Scientist: A tryptophan, the bulkiest of residues, sits at the very end of our target sequence, which comes from a CENP-V/GFA domain-containing protein.

The target is: MAIKGSCHCKATMFEVSEAPQTVTQCTCSFCSKRGSLWAYYTPSQFKLVTPLKNVSFYQWGSKTVKHGFCATCGCGTFTETPDWSTGEPDFDNPKISVNARLFDDFDLDKVEVVVIDGKNLW

The starting nanobody is: QGQLVESGGGLVQPGGSLRLSCADAGSSFRYFILGWYRQAPGKERELVARINPRGSTEYADFVKGRFTISRDNAKSTLYLQMNSLKPEDTAMYYCAKELFDHPIPPYEYWGQGTRVTVSA

The two are predicted to dock like this:
Amino acid sequence: MAIKGSCHCKATMFEVSEAPQTVTQCTCSFCSKRGSLWAYYTPSQFKLVTPLKNVSFYQWGSKTVKHGFCATCGCGTFTETPDWSTGEPDFDNPKISVNARLFDDFDLDKVEVVVIDGKNLW
Amino acid sequence: QGQLVESGGGLVQPGGSLRLSCADAGSSFRYFILGWYRQAPGKERELVARINPRGSTEYADFVKGRFTISRDNAKSTLYLQMNSLKPEDTAMYYCAKELFDHPIPPYEYWGQGTRVTVSA
Repeated sequence: MAIKGSCHCKATMFEVSEAPQTVTQCTCSFCSKRGSLWAYYTPSQFKLVTPLKNVSFYQWGSKTVKHGFCATCGCGTFTETPDWSTGEPDFDNPKISVNARLFDDFDLDKVEVVVIDGKNLW
Repeated sequence: QGQLVESGGGLVQPGGSLRLSCADAGSSFRYFILGWYRQAPGKERELVARINPRGSTEYADFVKGRFTISRDNAKSTLYLQMNSLKPEDTAMYYCAKELFDHPIPPYEYWGQGTRVTVSA
């Protein structure tokens, strides 16, 4: 079942092919300030509906992750992370993490939250 | 999964020194959080020291001041300089590399271990 997501101003809109089973809360210094709840997708499961130029990107730390946010209203949108499953980064087939707070008509209160202790990992 | 190979273990007398090495065959060494862990007979595996990609270090309380963790990203090698060794440091020592490429859950990769024995 496809799920739609949008930022507050609607300049950034996207679709994912299925509802998440869980969402992830990371406690690192960046995520604790942003407040995002992450759902993970492959590139084939994710479609940016609006122009990419409406999204700005921020990088920190290793700078292998691009943290997207709407250039107009500032909502955290999605990230691109290289696929590390082989022990080497595959930037051609990234993992996509979306901020599930942006899902339209979706009840986040009914989804299990998994905590990653990013504060102590970074 | 990248391969980690430890070396430098052996038998030393109390008060002696050893330098452990851990070589990573992969090309992405610089991105990993790296650590040394140890497991003595009959005990749980425990953290000894950890070093992040930028060189910031963390030490277990029992080893502070005696051991120094370091990394050489050009050689893809992790080190543990162990000084003032005690019999209670006797254990199998493992290197591990962990990728936490936020917000993705971390990947962990482990070596096979090198034995350190501290006794007369």

Colleague: Every structure and outcome here is computed, and none has experimental confirmation. The starting nanobody has no reliable placement on the target.

Scientist: I'm tempted to drop p.Tyr31Glu + p.Tyr107Trp. Would that mean missing a better binder?

Colleague: No, drop it; predicted binding declines. The nanobody trades a ring for an acid in its CDR1 loop and gets a larger ring in CDR3. Neither design docks convincingly, so contacts can't explain the decline.

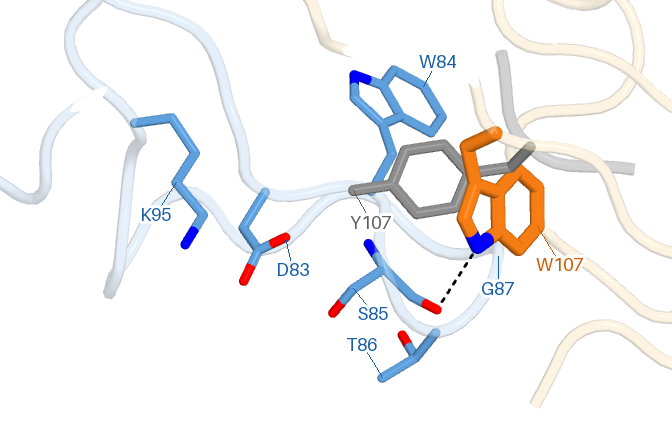
Here p.Tyr107Trp appears with target Trp84 and Ser85, the old side chain gray, the new orange and target residues blue. Here and below, any dashes link polar atoms that lie close in one sampled model; the text counts only contacts that most of the models share.

Scientist: Does p.Phe32Asn make the association less stable?

Colleague: Yes, it is predicted to be less stable. A small polar amide replaces a CDR1 ring. Losing hydrophobic surface might matter, but without a dependable pose that is a guess.

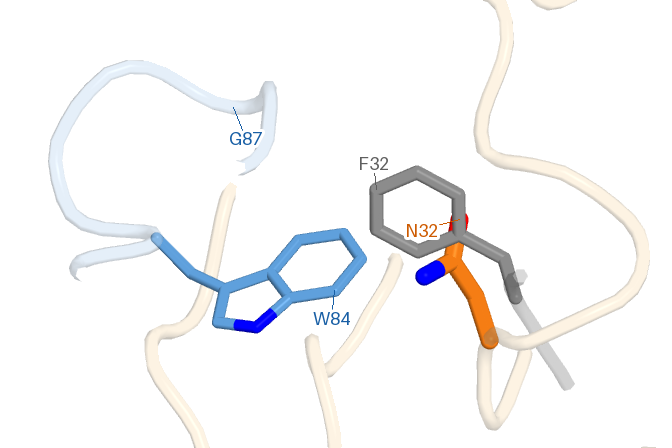
The p.Phe32Asn replacement is shown with target Trp84 and Gly87.

Scientist: Is p.Phe32Tyr + p.His102Val a poorer binder than the current lead?

Colleague: No, it is modelled as equivalent, so we keep the starting design. The variant does find a definite pose. Its Tyr32 rests on target Trp84 and hydrogen-bonds to the Gly87 backbone, while its Val102 in CDR3 meets target Cys26, Cys31 and Trp122.

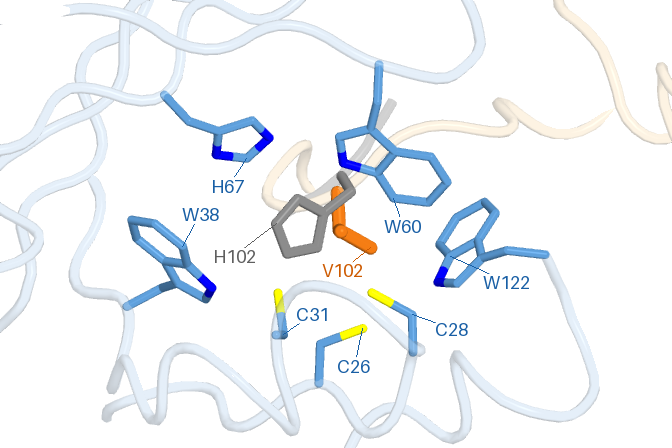
The p.His102Val replacement is shown with target Cys26, Cys31 and Trp122.

Scientist: If we swap in p.Ser28Ala + p.Ile33Leu + p.Phe100Tyr, does the binder hold on any differently?

Colleague: Not really; the expected hold is the same, and the lead stays. CDR1 loses a hydroxyl and shifts a side-chain branch, while CDR3 gains a hydroxyl. Placement is uncertain before and after.

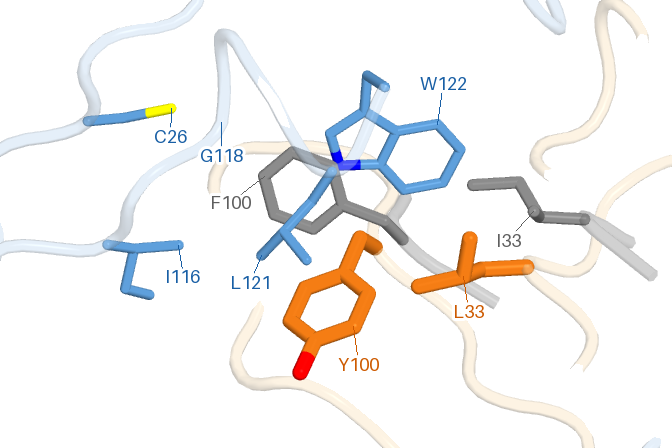
Here p.Phe100Tyr + p.Ile33Leu appears with target Ile116, Leu121 and Trp122.

Scientist: Does p.Asp101His + p.Tyr109Phe represent an improvement in binding?

Colleague: Yes, a predicted improvement, and it becomes the current lead. Previously unplaced, CDR3 now sets His101 against target Trp122 and Phe109 along target Ser85, Thr86 and Gly87. A histidine ring may suit tryptophan better than a carboxylate does, and phenylalanine has no hydroxyl to bury, but neither replacement can take sole credit.

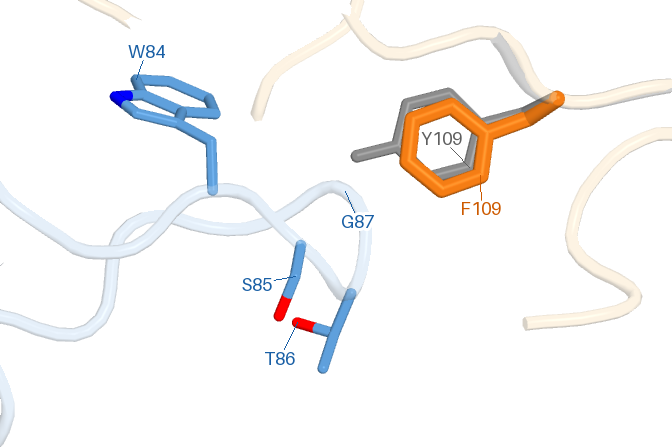
With the old binder laid onto the new pose, p.Tyr109Phe appears beside target Ser85, Thr86 and Gly87.

Scientist: Would dropping the single replacement p.Phe100Tyr mean missing a better binder?

Colleague: No, predicted binding is about the same, so we leave it. Either CDR3 ring lies against target Ile116 and Leu121, and the residue's backbone hydrogen-bonds to target Trp122. The hydroxyl apparently adds nothing here.

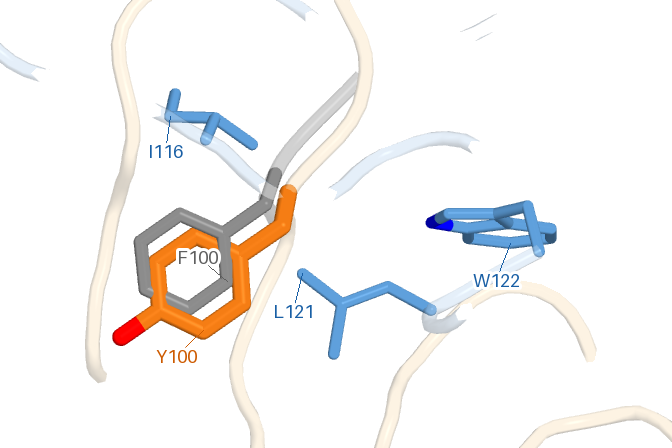
The p.Phe100Tyr replacement is shown with target Ile116, Leu121 and Trp122.

Scientist: Does p.Pro103Leu destabilize the association?

Colleague: Yes, the modelled association is less stable. In the lead, CDR3's Pro103 nestles among target Trp38, Val65, His67, Thr79 and Thr81, its backbone hydrogen-bonded to target Ser97. With leucine, the pose becomes unreliable. Leucine is hydrophobic too, so proline's compact shape and backbone restraint probably matter.

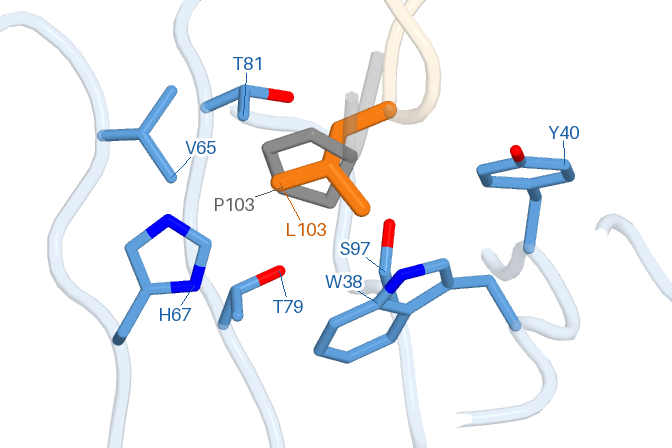
The p.Pro103Leu replacement is shown with target Trp38, Val65, His67 and Ser97.

Scientist: Is p.Tyr31Phe a poorer binder than the current lead?

Colleague: No, it is computed to be equivalent, and the lead stands. Both CDR1 rings lean on target Trp84, suggesting the hydroxyl is dispensable. Binder Leu99 also picks up target Trp122, without evident benefit.

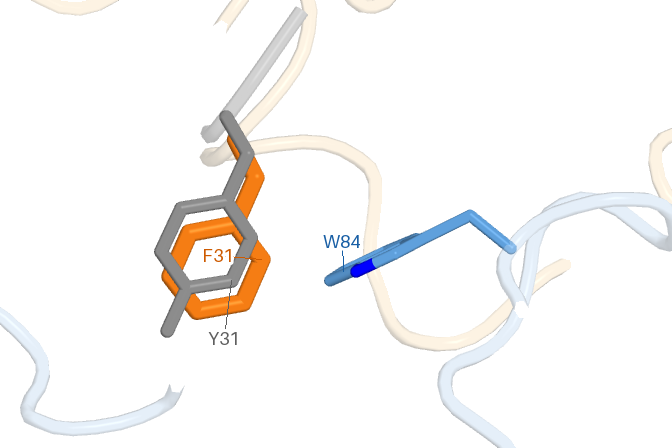
The p.Tyr31Phe replacement is shown with target Trp84.

Scientist: With p.Ser28Arg + p.Phe100Lys + p.Ile104Val, does the binder hold on any differently?

Colleague: Yes, it is predicted to lose hold. The lead's Ser28 touches target Trp84 and hydrogen-bonds to Glu88, its Phe100 covers target Ile116 and Leu121, and its Ile104 meets target Thr81 and Trp84. The variant has no trustworthy pose. Arginine could crowd the site, lysine brings charge to a greasy patch, and valine fills less space, but this round can't separate those possibilities.

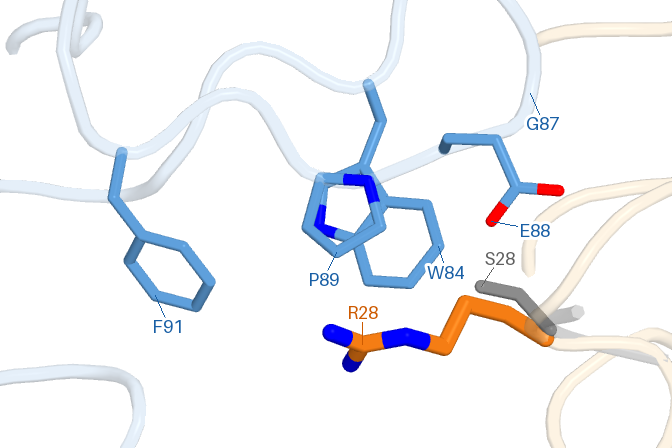
With the variant laid onto the earlier pose, p.Ser28Arg appears beside target Trp84 and Glu88.

Scientist: Does p.Ile104Leu + p.Tyr107Phe improve binding?

Colleague: No, the prediction is a regression. In the lead's CDR3, Ile104 sits against target Thr81 and Trp84, and Tyr107 against target Trp84 and Ser85. These conservative replacements leave docking uncertain. Isoleucine's branching, tyrosine's hydroxyl or both may be important.

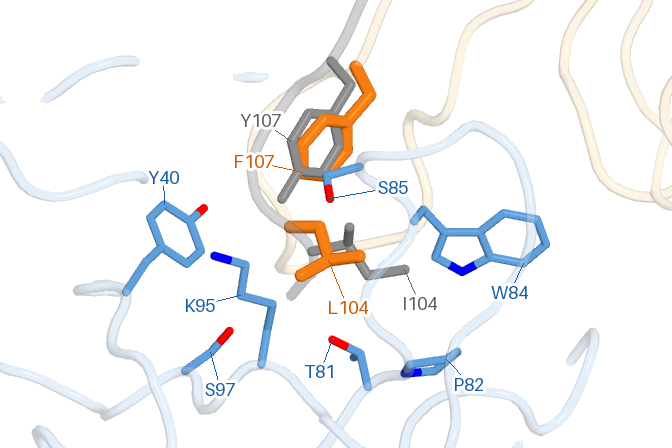
Here p.Ile104Leu + p.Tyr107Phe appears with target Thr81, Trp84 and Ser85.

Scientist: Suppose I drop p.Pro105Phe. Am I missing a better binder?

Colleague: No, expected binding is about the same, so it isn't kept. The larger CDR3 ring retains target Tyr40 and adds Lys95, while binder Tyr31 reaches target Ser62. However, binder His101, His102 and Pro103 lose target Trp122, Cys28 and His67, respectively. The gains and losses may cancel.

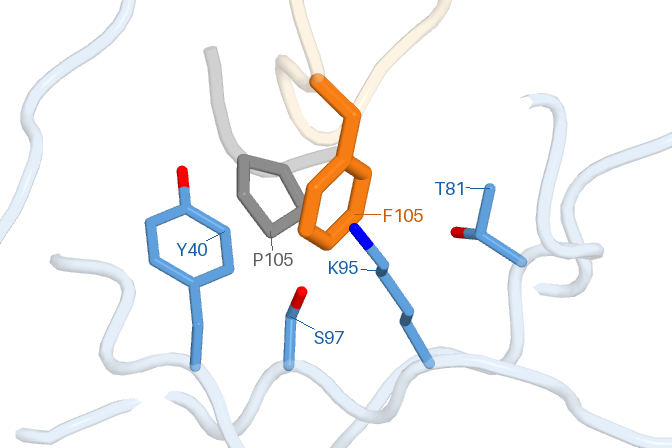
The p.Pro105Phe replacement is shown with target Tyr40 and Lys95.

Scientist: Does p.Ser27Asn + p.Ile33Leu + p.Phe100Tyr make the association less stable?

Colleague: No, it is predicted to be more stable, making this the current lead. In CDR1, Asn27 keeps the backbone hydrogen bond to target Glu88 but loses serine's side-chain bond, and Leu33 adds target Trp122 to the existing Leu121 contact. Binder Tyr100 keeps target Ile116, gives up Leu121 and the hydrogen bond to Trp122, and now lies against Cys26, Gly118 and Trp122.

Elsewhere, binder Glu98 bonds through its backbone to target Trp122 and binder Pro106 meets target Ile116, while binder Phe32 and His101 let go of target Trp84 and Trp122, respectively. Repacking around the target's tail may help. Tyr100 alone is neutral, so the gain presumably needs at least one CDR1 replacement.

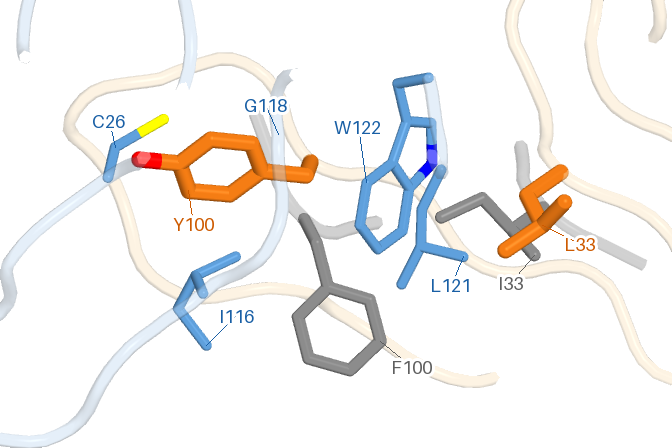
Here p.Phe100Tyr + p.Ile33Leu appears with target Cys26, Ile116, Gly118 and Trp122.

Scientist: Is p.His102Pro a poorer binder than the current lead?

Colleague: No, it is predicted to be a far better binder, and it takes the lead. Histidine at this CDR3 position touches target Cys26, Cys28, Phe30, Cys31 and Trp60. Proline keeps Cys26 and shifts to target Thr24, Trp38 and Ile116. It plausibly suits that largely nonpolar surface and stiffens the loop beside binder Pro103.

Binder Phe32 also regains target Trp84, binder Asn52 hydrogen-bonds to the target's Leu121 backbone, and binder Leu99 meets target Trp122. In exchange, the binder's Glu98 bond disappears, as does its Tyr100 packing against target Cys26 and Trp122.

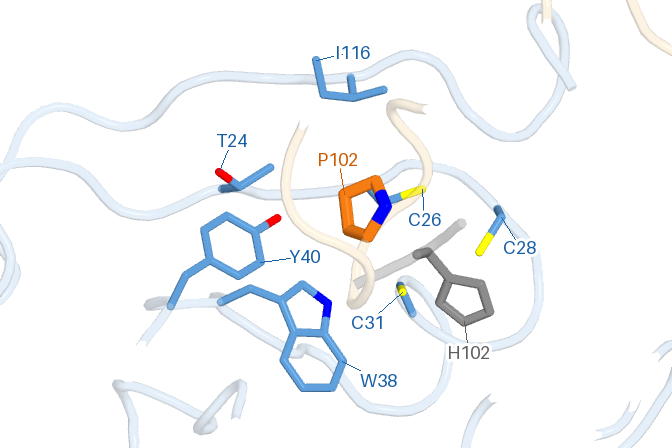
The p.His102Pro replacement is shown with target Thr24, Cys26, Trp38 and Ile116.

Scientist: If we swap in p.Phe32Trp + p.Arg54Thr, does the hold change?

Colleague: Yes, the modelled hold weakens. Binder Trp32 touches target Trp84 and Gly87, as phenylalanine does. In CDR2, Arg54 lies against target Trp122 and hydrogen-bonds to its backbone, whereas the shorter threonine makes no lasting contact. That loss may outweigh new hydrogen bonds from binder Ser28 and Lys97 to the target loop around Gly87, though the bulkier Trp32 could share the blame.

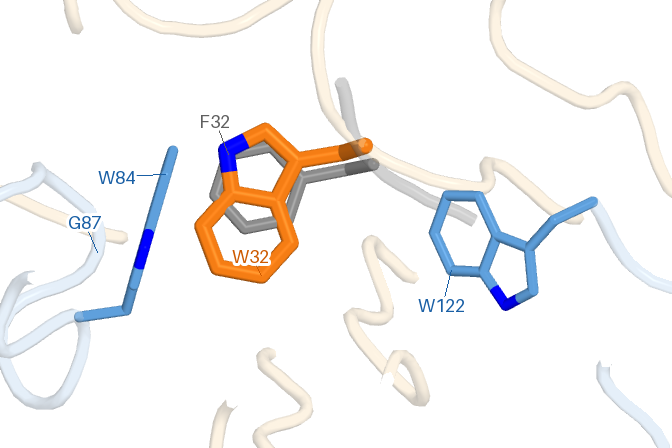
The p.Phe32Trp replacement is shown with target Trp84, Gly87 and Trp122.

Scientist: Does p.Tyr100Asp + p.Pro103Asn represent an improvement?

Colleague: No, a large predicted regression. Binder Asp100 touches target Leu121 but forfeits Ile116 and the bond to Trp122. Binder Asn103 keeps target Val65 and Thr79 and bonds to Ser97 through its side chain, but loses Trp38, His67 and Thr81. Binder Pro102 gains contacts, yet the binder's Leu33, Asn52 and Leu99 lose links to the target's tail. Polar side chains probably fit these hydrophobic surfaces poorly, although their separate effects are unknown.

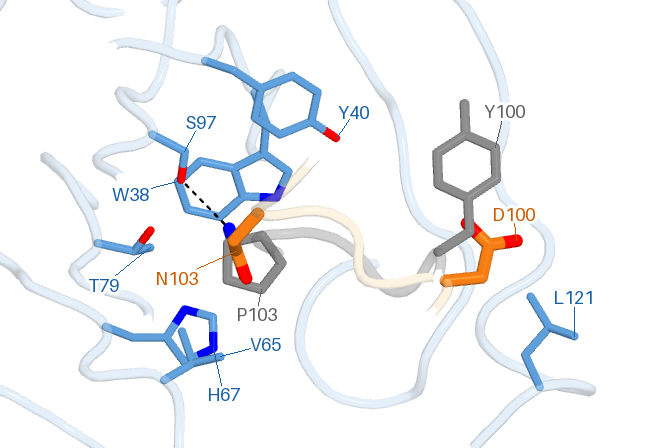
Here p.Pro103Asn + p.Tyr100Asp appears with target Trp38, Val65, Ser97 and Leu121.

Scientist: Which design comes out best overall?

Colleague: The one carrying p.Ser27Asn + p.Ile33Leu + p.Phe100Tyr + p.Asp101His + p.His102Pro + p.Tyr109Phe. It has a confidently modelled interface and far better predicted binding than the start.

Its sequence is: QGQLVESGGGLVQPGGSLRLSCADAGNSFRYFLLGWYRQAPGKERELVARINPRGSTEYADFVKGRFTISRDNAKSTLYLQMNSLKPEDTAMYYCAKELYHPPIPPYEFWGQGTRVTVSA

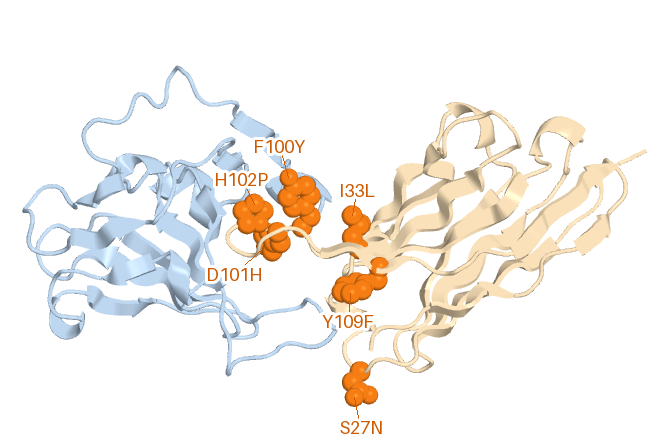
The final complex shows the target in pale blue and the binder in pale orange, with side chains differing from the start as orange spheres.

Scientist: So what does this target want from a binder?

Colleague: The predictions favor compact, rigid prolines at binder positions 102 and 103, against target Trp38 and its neighbors. Those have the clearest support from single replacements.

They also favor covering target Trp84 and its loop with aromatic rings at binder positions 31, 32, 107 and 109. Around target Trp122, they favor the binder's Leu33, Leu99, His101 and long, hydrogen-bonding Arg54, with a ring at binder position 100 against target Ile116. Much of that rests on contacts and combined replacements.

In the binder, they argue against leucine at 103 and, less certainly, against asparagine at 32 or 103, charge at 100, shortening Arg54, or altering Ile104 and Tyr107 together.